The target was an acyl carrier protein from Actinomycetes.

Target sequence: MSTHDMDELVRGALHEIAPEADLRGLAPADDLRETLGLDSLDFLQLVEVLSERTGVRIDEDDYPRLDTLAGTVEFLTSAPQRS

Starting antibody Fv, numbered sequentially along each chain: VH: DVQLQESGPSLVKPSQTLSLTCSVTGDSVRLRAWSWIRKFPGNRLEYMGYVRGGELPIYNPSLKSRISITRDTSKNQYYLDLNSVTTEDTATYYCANAYPRYWGQGTLVTVSA VL: DIVLTQSPATLSVTPGNSVSLSCRASQSILNDLHWYQQKSHESPRLLIKYASTLMSGIPSRFSGSGSGTDFTLSINSVETEDFGMYFCQQNFSSPRTFGGGTKLEIK

Predicted complex (target, then binder):
């Protein structure tokens, strides 16, 4: 999956978690939780949606790589997909 | 360069409503999440609540019947209303983004007869 | 509510010495623990996000560690500008809460 396609997938997942959020102002390097006002419970729900839609396993050790949109896209594009 | 500035009265009488304004420059009130935080005498901080996209506020349950956080995106401002104040609401009030990372300078509000 | 307990309440230190400040959460908050400094008549300043990530512009003598329930802010070789209040804060779940603070003062 291309970086562009993954970016769209991640934005779609963010919209599902926070449907009232306006993602137009979300820059790739912005902290997702700070920018969108997400708590950790919202973040864990995002992780489940992303894992389901991409087939990528996301463990607690991976969470620091998901702080930004760009980091999340990079992690998901480089990770092994479902077996 | 995000900047936030509180404005409003410095003295409020018990039973009245405390109303504060936060003016935001360098970012959009519509596009981010914004909070009110207060610091009591004795250095205790309380996260009062925040508003994020879609104008759904999230309030500290200790304040939920008294607090309202609203915004006016055309003025790039958001507001705190705290009703039925008592002397225990005397504090320095800060506006901030929801994280919080960017803070206003703070405004001391005294509740006194 | 998630209670953050900071200790000690006051820490007296001679400049040049190193200190550690503790924050303990009443339940696991993963790494969702953030450290702030507040000097007299100033607004709080974010030092460390997510337990260990140093914010841009913060001196490297500050560091954070911990996860789950036990967190530490360390200051190597305290400087006179470091005296003031330090707060931990969580965004794990609503309501968002602060610790009671540690006052760092000159010995």
């Amino acid at each position: 999956m291309s970086t562009h396609d993954m970016d769209e997938l991640v934005r779609g997942a963010l919209h599902e978690i926070a449907p009232e959020a306006d993602l137009r102002g979300l820059a790739p390097a912005d902290d997702l939780r700070e920018t969108l006002g997400l708590d950790s419970l919202d973040f864990l729900q995002l992780v489940e949606v992303l894992s389901e839609r991409t087939g990528v396993r996301i463990d607690e050790d991976d969470y620091p790589r998901l702080d930004t949109l760009a980091g999340t896209v990079e992690f998901l594009t480089s990770a092994p997909q479902r077996s | 360069d995000v900047q936030l500035q509180e404005s409003g009265p410095s003295l409020v009488k018990p039973s009245q409503t405390l109303s504060l304004t936060c003016s935001v420059t360098g970012d959009s009130v519509r596009l981010r999440a914004w909070s009110w935080i207060r610091k009591f005498p004795g250095n205790r901080l309380e996260y009062m609540g925040y508003v994020r996209g879609g104008e759904l506020p999230i309030y500290n349950p200790s304040l939920k019947s008294r607090i309202s956080i609203t915004r006016d995106t055309s003025k790039n401002q958001y507001y705190l209303d705290l009703n039925s104040v008592t002397t225990e609401d005397t504090a320095t009030y800060y506006c901030a983004n929801a994280y919080p990372r960017y803070w206003g300078q703070g405004t001391l509000v005294t509740v006194s007869a | 509510d998630i209670v953050l307990t900071q200790s000690p309440a006051t820490l007296s230190v001679t400049p040049g010495n190193s200190v550690s400040l503790s924050c303990r959460a009443s339940q696991s908050i993963l790494n969702d623990l953030h450290w702030y400094q507040q000097k007299s008549h100033e607004s709080p300043r974010l030092l460390i996000k997510y337990a260990s990530t140093l914010m841009s512009g913060i001196p490297s003598r500050f560091s954070g560690s911990g996860s789950g329930t036990d967190f530490t802010l360390s200051i190597n070789s305290v400087e006179t500008e470091d005296f003031g209040m330090y707060f931990c804060q969580q965004n794990f779940s609503s309501p968002r809460t602060f610790g009671g603070g540690t006052k760092l003062e000159i010995k």

The structures and effects described here came from a prediction model and may not reflect real binding.

The first step combined light-chain L30V and S93M. Leu30 had packed against target Leu44, and Ser93 against target Leu41. Predicted affinity was far lower than for the starting design, which remained the template. Met93 still lay against Leu41, but Val30 lost Leu44 and only grazed target Glu60. Valine may have been too short for that hydrophobic contact, although neither substitution was tried alone.

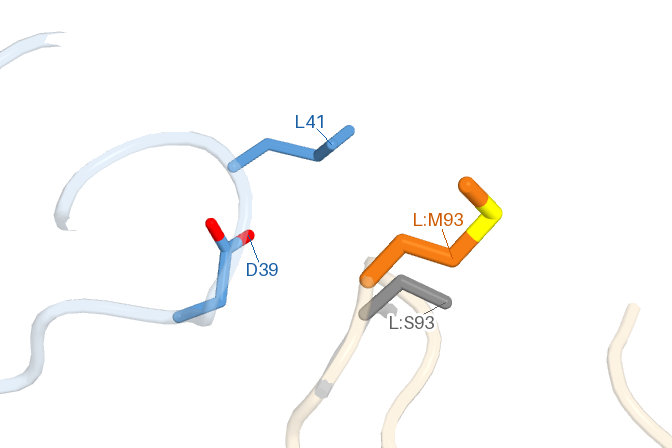
Light-chain S93M near target Asp39 and Leu41, with the old side chain gray, the new one orange and the target residues blue. Here and below, any dashes link polar atoms that lie close in one sampled model; the text goes by what most predictions agree on, which may be fewer bonds.

Heavy-chain Y99P replaced a CDR-H3 tyrosine that rested on target Glu34. Computed affinity turned out much lower, and the template stayed. Proline still touched Glu34, but heavy-chain Asn97 lost its hydrogen bond to that glutamate and Arg101 its salt bridge. Heavy-chain Tyr50 also let go of the target's Gly37 backbone. Proline's constrained backbone probably distorted the loop.

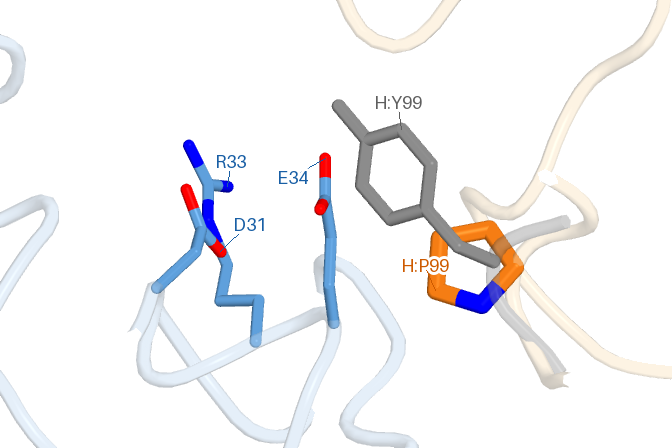
Heavy-chain Y99P with target Asp31, Arg33 and Glu34.

Next came heavy-chain Y99M with light-chain S93K, at the positions facing target Glu34 and Leu41, respectively. With this pair, modelled affinity climbed, and the variant became the template. Both new side chains packed against the same partners. Heavy-chain Arg52, light-chain Asp32 and light-chain Tyr50 added packing on target Gly37, Ser40 and Asp31, respectively, while light-chain Phe92 and Arg96 lost hydrogen bonds to the Leu41 and Gly37 backbones. Flexible methionine may have let the surfaces settle together, and lysine may have suited the acidic surroundings, but their contributions could not be separated.

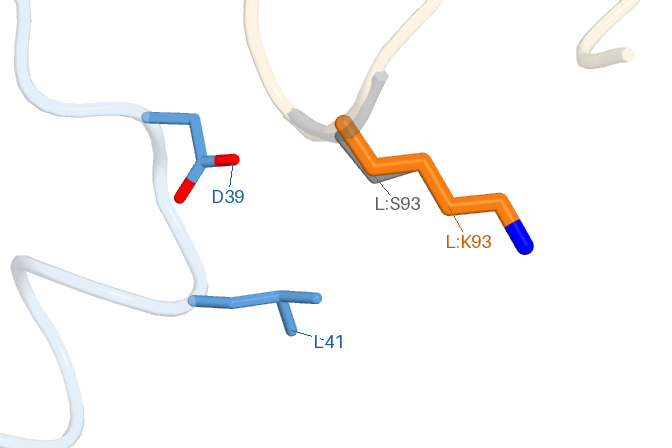
Light-chain S93K beside target Asp39 and Leu41.

Heavy-chain G54K was then paired with light-chain F92L. Gly54 had only brushed target Glu20, whereas Phe92 packed against target Ser40 and Leu41 and shared a backbone hydrogen bond with Ser40. The pair made for a far worse predicted binder and was dropped. The complex could not be placed reliably, so there were no new contacts to interpret. Losing the aromatic ring or crowding the glycine's position could have been responsible.

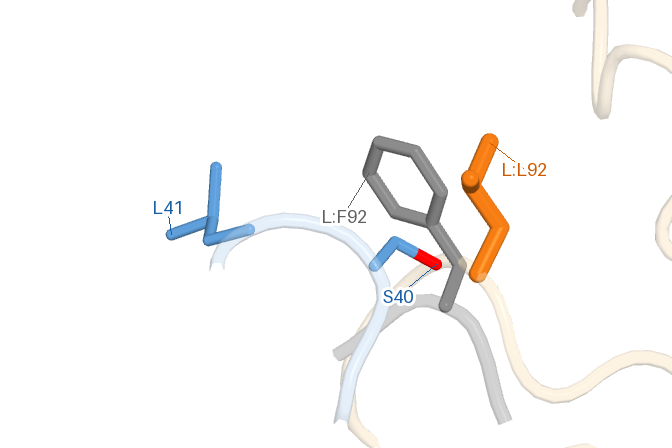
Light-chain F92L with target Ser40 and Leu41.

The following step made heavy-chain A33Y and M99K. Ala33 lightly touched the target from Glu34 to Gly37, and Met99 lay on Glu34. Expected affinity was far below the template's, and neither substitution was kept. The binding pose was again uncertain. Tyrosine may have been too bulky so close to the target's backbone, though the lysine could also have been at fault.

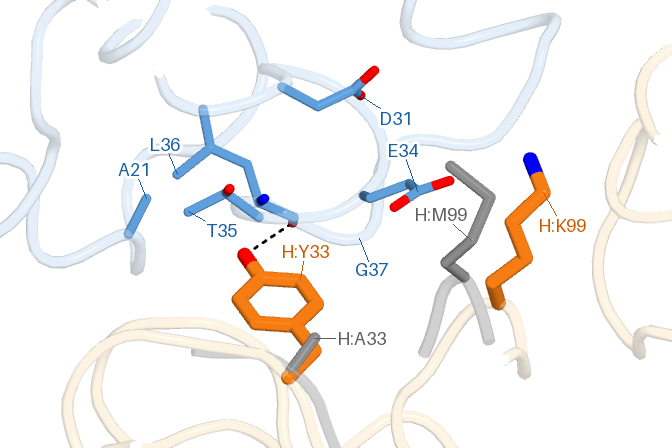
Heavy-chain A33Y and M99K with target Ala21, Asp31 and Glu34 through Gly37.

Heavy-chain R52Y exchanged an arginine that formed a salt bridge with target Asp42, packed on Gly37 and hydrogen-bonded to its backbone. Predicted affinity turned out sharply lower, so arginine stayed. Tyrosine packed against target Leu36 instead, and although light-chain Arg96 regained its bond to Gly37, light-chain Tyr50 lost its packing on target Asp31. A neutral ring evidently could not replace a long cation that served both a carboxylate and the backbone.

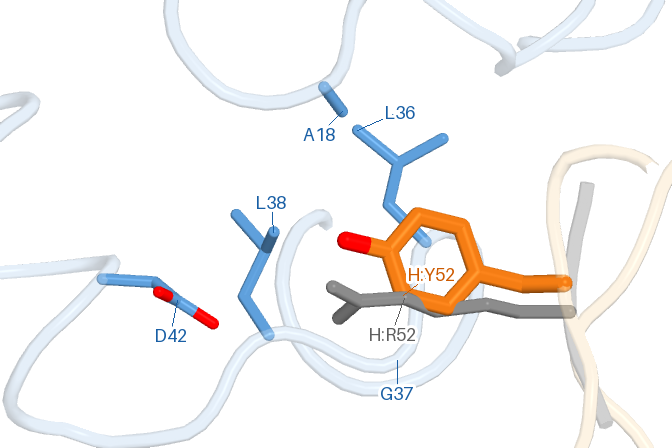
Heavy-chain R52Y among target Ala18, Leu36, Gly37, Leu38 and Asp42.

Heavy-chain R101E came together with light-chain D32G. Arg101 had packed on target Glu34 and formed a salt bridge with it, while Asp32 packed on and hydrogen-bonded to target Ser40. Here modelled affinity fell steeply, and the template was retained. No dependable pose emerged. A glutamate facing Glu34 would be expected to repel it, and glycine had no side chain to offer Ser40, so both may have contributed.

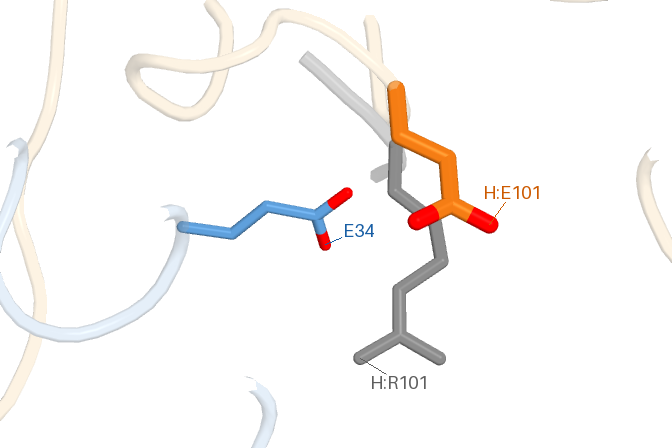
Heavy-chain R101E and target Glu34.

Heavy-chain L31T and A33T altered the CDR-H1 leucine lying on target Asp22 and the alanine skirting target Glu34 to Gly37. They made for a much poorer binder in the prediction and were discarded. With no trustworthy pose, the cause remained open, but this was another loss involving a larger residue at position 33, consistent with little room there.

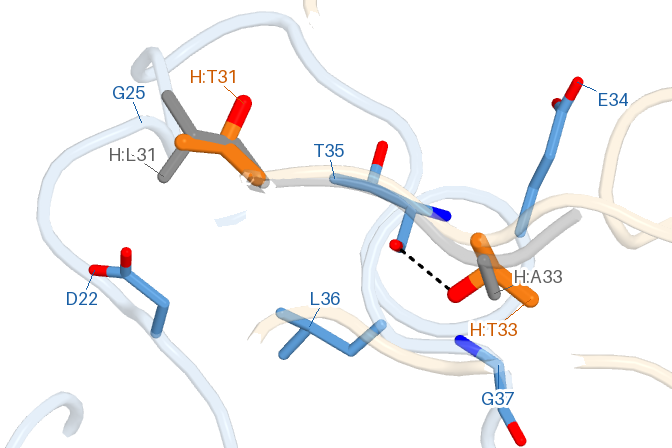
Heavy-chain L31T and A33T with target Asp22, Gly25 and Glu34 through Gly37.

Heavy-chain Y50F removed the hydroxyl from a tyrosine that packed on target Gly37 and hydrogen-bonded to its backbone. Computed affinity was similar to that of the template, which stayed in place. The ring kept its packing without the bond. Heavy-chain Arg52 traded packing on Gly37 for contacts with target Glu20 and Leu36, and light-chain Phe92 recovered its backbone bond to target Leu41, while light-chain Lys49 and Tyr50 lost their polar links to target Asp31. The hydroxyl seemed dispensable, perhaps because these shifts balanced out.

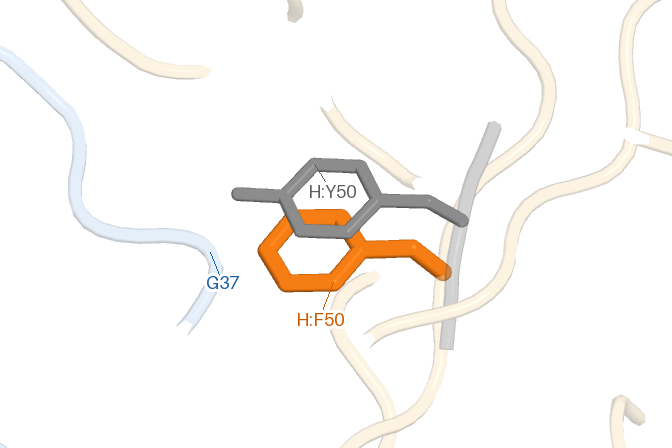
Heavy-chain Y50F against target Gly37.

Heavy-chain G53N added a side chain where CDR-H2 just grazed target Glu20 and Ala21. Predicted affinity turned out higher, and this became the template. Asn53 extended the contact to target Asp22, but only lightly. A small polar group plausibly suited this acidic loop, although the contacts did not really explain the gain.

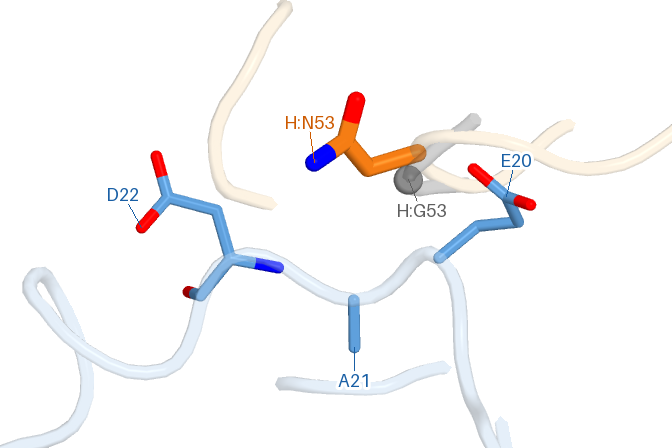
Heavy-chain G53N near target Glu20, Ala21 and Asp22.

Heavy-chain G54D and P57T followed. Gly54 made only a glancing contact with target Glu20, and Pro57 had no consistent partner. With these substitutions, modelled affinity rose, and both were carried forward. Asp54 packed against target Ala18, Glu20 and Ala21, while Thr57 made no stable contact. Heavy-chain Asn53 now packed on Ala21 and hydrogen-bonded to the target's Asp22 backbone, and heavy-chain Ala33 gained a backbone bond to target Thr35, though Arg52 on the same chain lost its bond to target Gly37. A closer fit may have outweighed placing an acid beside Glu20, but an indirect effect of removing the proline could not be excluded.

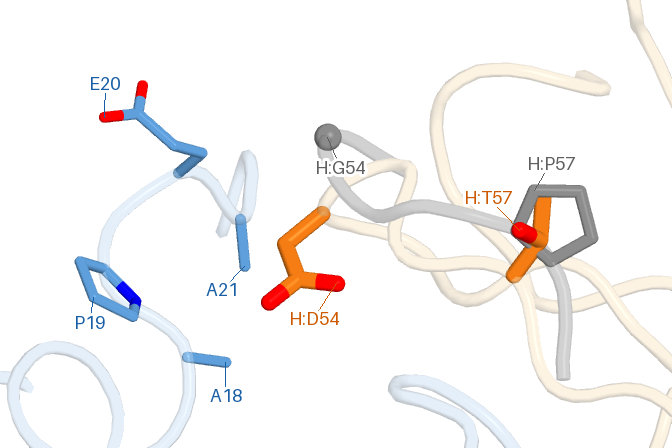
Heavy-chain G54D and P57T with target Ala18, Pro19, Glu20 and Ala21.

The next step joined heavy-chain R101H to light-chain D32G, replacing the arginine paired with target Glu34 and the aspartate bonded to target Ser40. The result was a far worse predicted binder, and the template held. His101 and Gly32 were left only just touching those partners. New packing by heavy-chain Leu31 on target Gly25 and Asn97 on Glu34 apparently could not compensate. Histidine is shorter than arginine and mostly neutral, but since both Arg101 variants also carried D32G, the loss could not be assigned to either position.

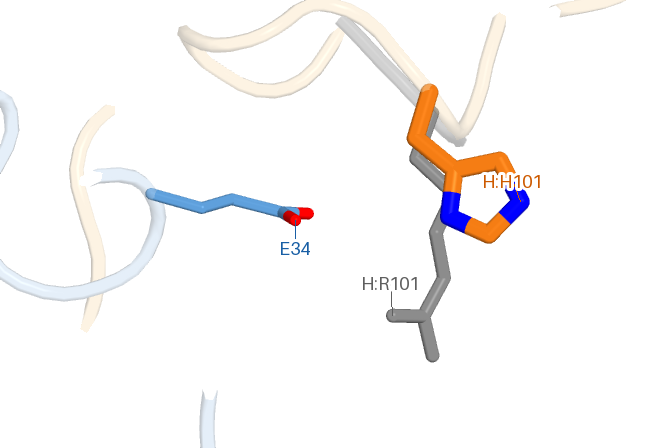
Heavy-chain R101H and target Glu34.

Heavy-chain D54Q lengthened and neutralized the residue nestled against target Ala18, Glu20 and Ala21. Expected affinity was lower than the template's, so aspartate stayed. Glutamine packed only on Glu20. Heavy-chain Asn53 lost its bond to the target's Asp22 backbone and its packing on Leu36, even as heavy-chain Arg52 recovered its bond to target Gly37. The longer side chain probably fitted less well and unsettled its neighbour.

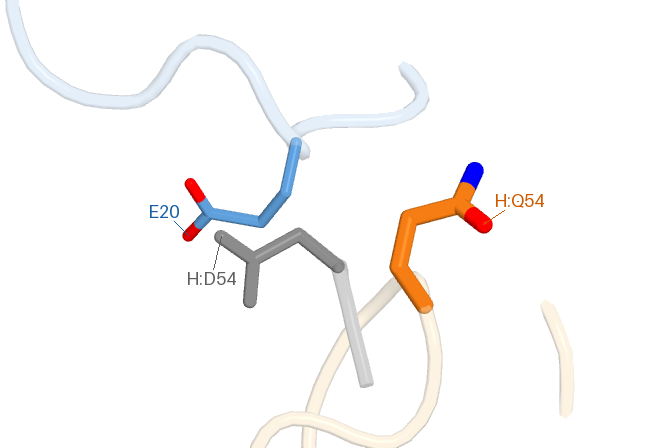
Heavy-chain D54Q near target Glu20, with the old binder laid onto the new pose.

Heavy-chain L31H replaced the leucine resting on target Asp22. Computed affinity turned out essentially unchanged, and the template was kept. Histidine packed on target Gly25 instead, while heavy-chain Arg32 lost its backbone hydrogen bond to Gly25, its salt bridge to target Asp30 and its packing on Thr35. The contacts did not explain why this cost so little, but this part of the interface seemed tolerant of rearrangement.

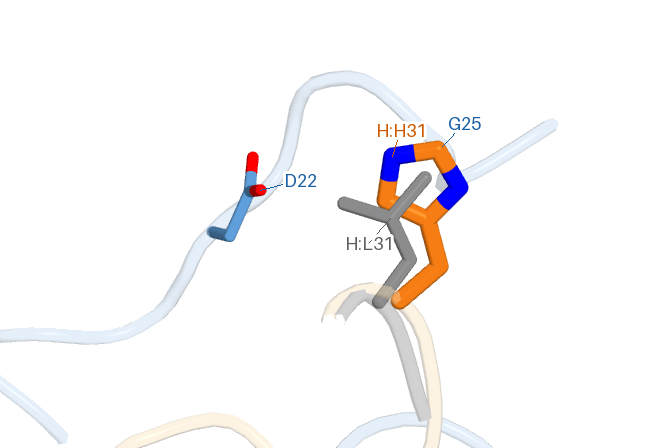
Heavy-chain L31H with target Asp22 and Gly25.

Heavy-chain D54L was combined with light-chain M55L. Asp54 had lain against target Ala18, Glu20 and Ala21, whereas Met55 had no regular contact with the target. Modelled affinity slipped, and the pair was set aside. Neither leucine engaged the target consistently, and heavy-chain Asn53 again lost its hold on target Asp22 and Leu36. The resemblance to D54Q pointed to position 54, where a hydrophobic side chain may have fitted poorly, although M55L was not tested separately.

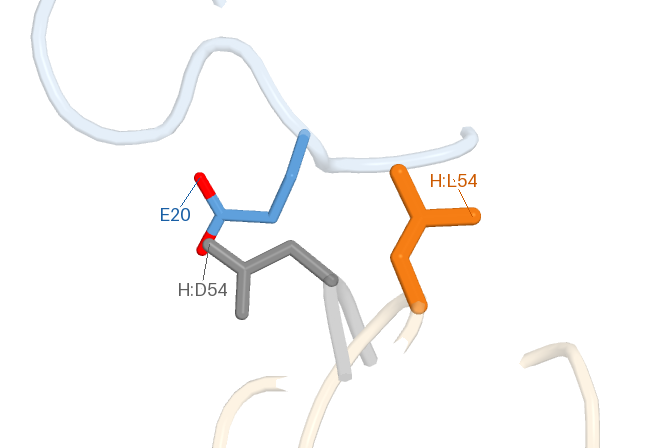
Heavy-chain D54L near target Glu20, with the old binder laid onto the new pose.

Heavy-chain D54N kept the size but removed the charge of the residue packed on target Ala18, Glu20 and Ala21. It made for a comparable predicted binder, and the template stood. Asn54 packed on Glu20 and hydrogen-bonded to the target's Pro19 backbone. Heavy-chain Asn53 lost packing on Ala21 and Leu36 but kept its bond to target Asp22. Set beside glutamine and leucine, this suggested that a short polar side chain mattered more than negative charge.

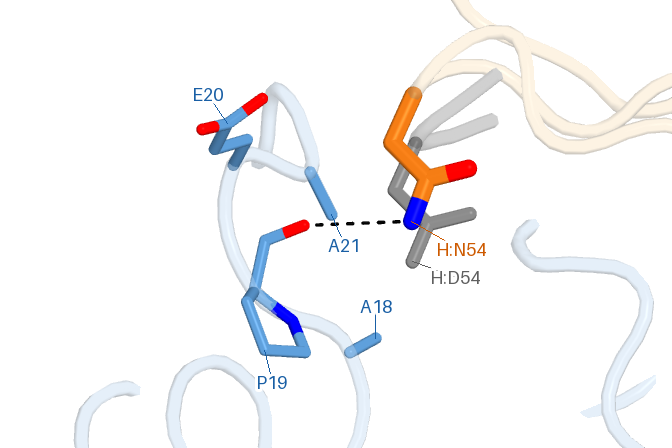
Heavy-chain D54N with target Ala18, Pro19, Glu20 and Ala21.

The best design overall carried heavy-chain G53N, G54D, P57T and Y99M with light-chain S93K. It was predicted to bind far better than the starting antibody, with a confidently modelled interface.

Its sequence: VH: DVQLQESGPSLVKPSQTLSLTCSVTGDSVRLRAWSWIRKFPGNRLEYMGYVRNDELTIYNPSLKSRISITRDTSKNQYYLDLNSVTTEDTATYYCANAMPRYWGQGTLVTVSA VL: DIVLTQSPATLSVTPGNSVSLSCRASQSILNDLHWYQQKSHESPRLLIKYASTLMSGIPSRFSGSGSGTDFTLSINSVETEDFGMYFCQQNFKSPRTFGGGTKLEIK

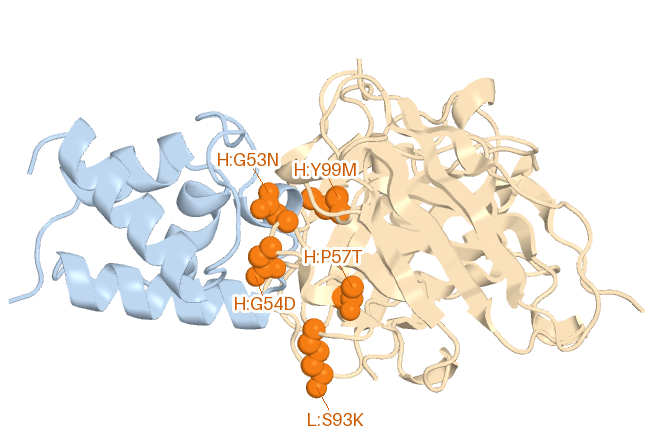
The whole final complex, with the target pale blue, the binder pale orange and the side chains that differ from the start as orange spheres.

The predictions favored a binder that met this acidic target with well-placed positive charges and fitted closely against its exposed backbone. The clearest case was heavy-chain Arg52, reaching target Asp42. Heavy-chain Arg101 on target Glu34 and light-chain Asp32 on target Ser40 were also worth preserving, though they were only ever changed together. Along the target's Ala18 to Asp22 loop, short polar residues did best: asparagine at heavy-chain 53, and aspartate or asparagine at 54. Target Gly37 was served by either tyrosine or phenylalanine at heavy-chain 50, and heavy-chain 31 accepted leucine or histidine. Methionine at heavy-chain 99 and lysine at light-chain 93 were favored as a pair.

The predictions argued against tyrosine at heavy-chain 52, proline at 99 and glutamine at 54. Less certainly, because the evidence came from paired substitutions, they also discouraged leucine or lysine at heavy-chain 54, enlarging heavy-chain Ala33, and trimming light-chain Leu30 or Phe92, which covered the target's hydrophobic Leu44 and Leu41.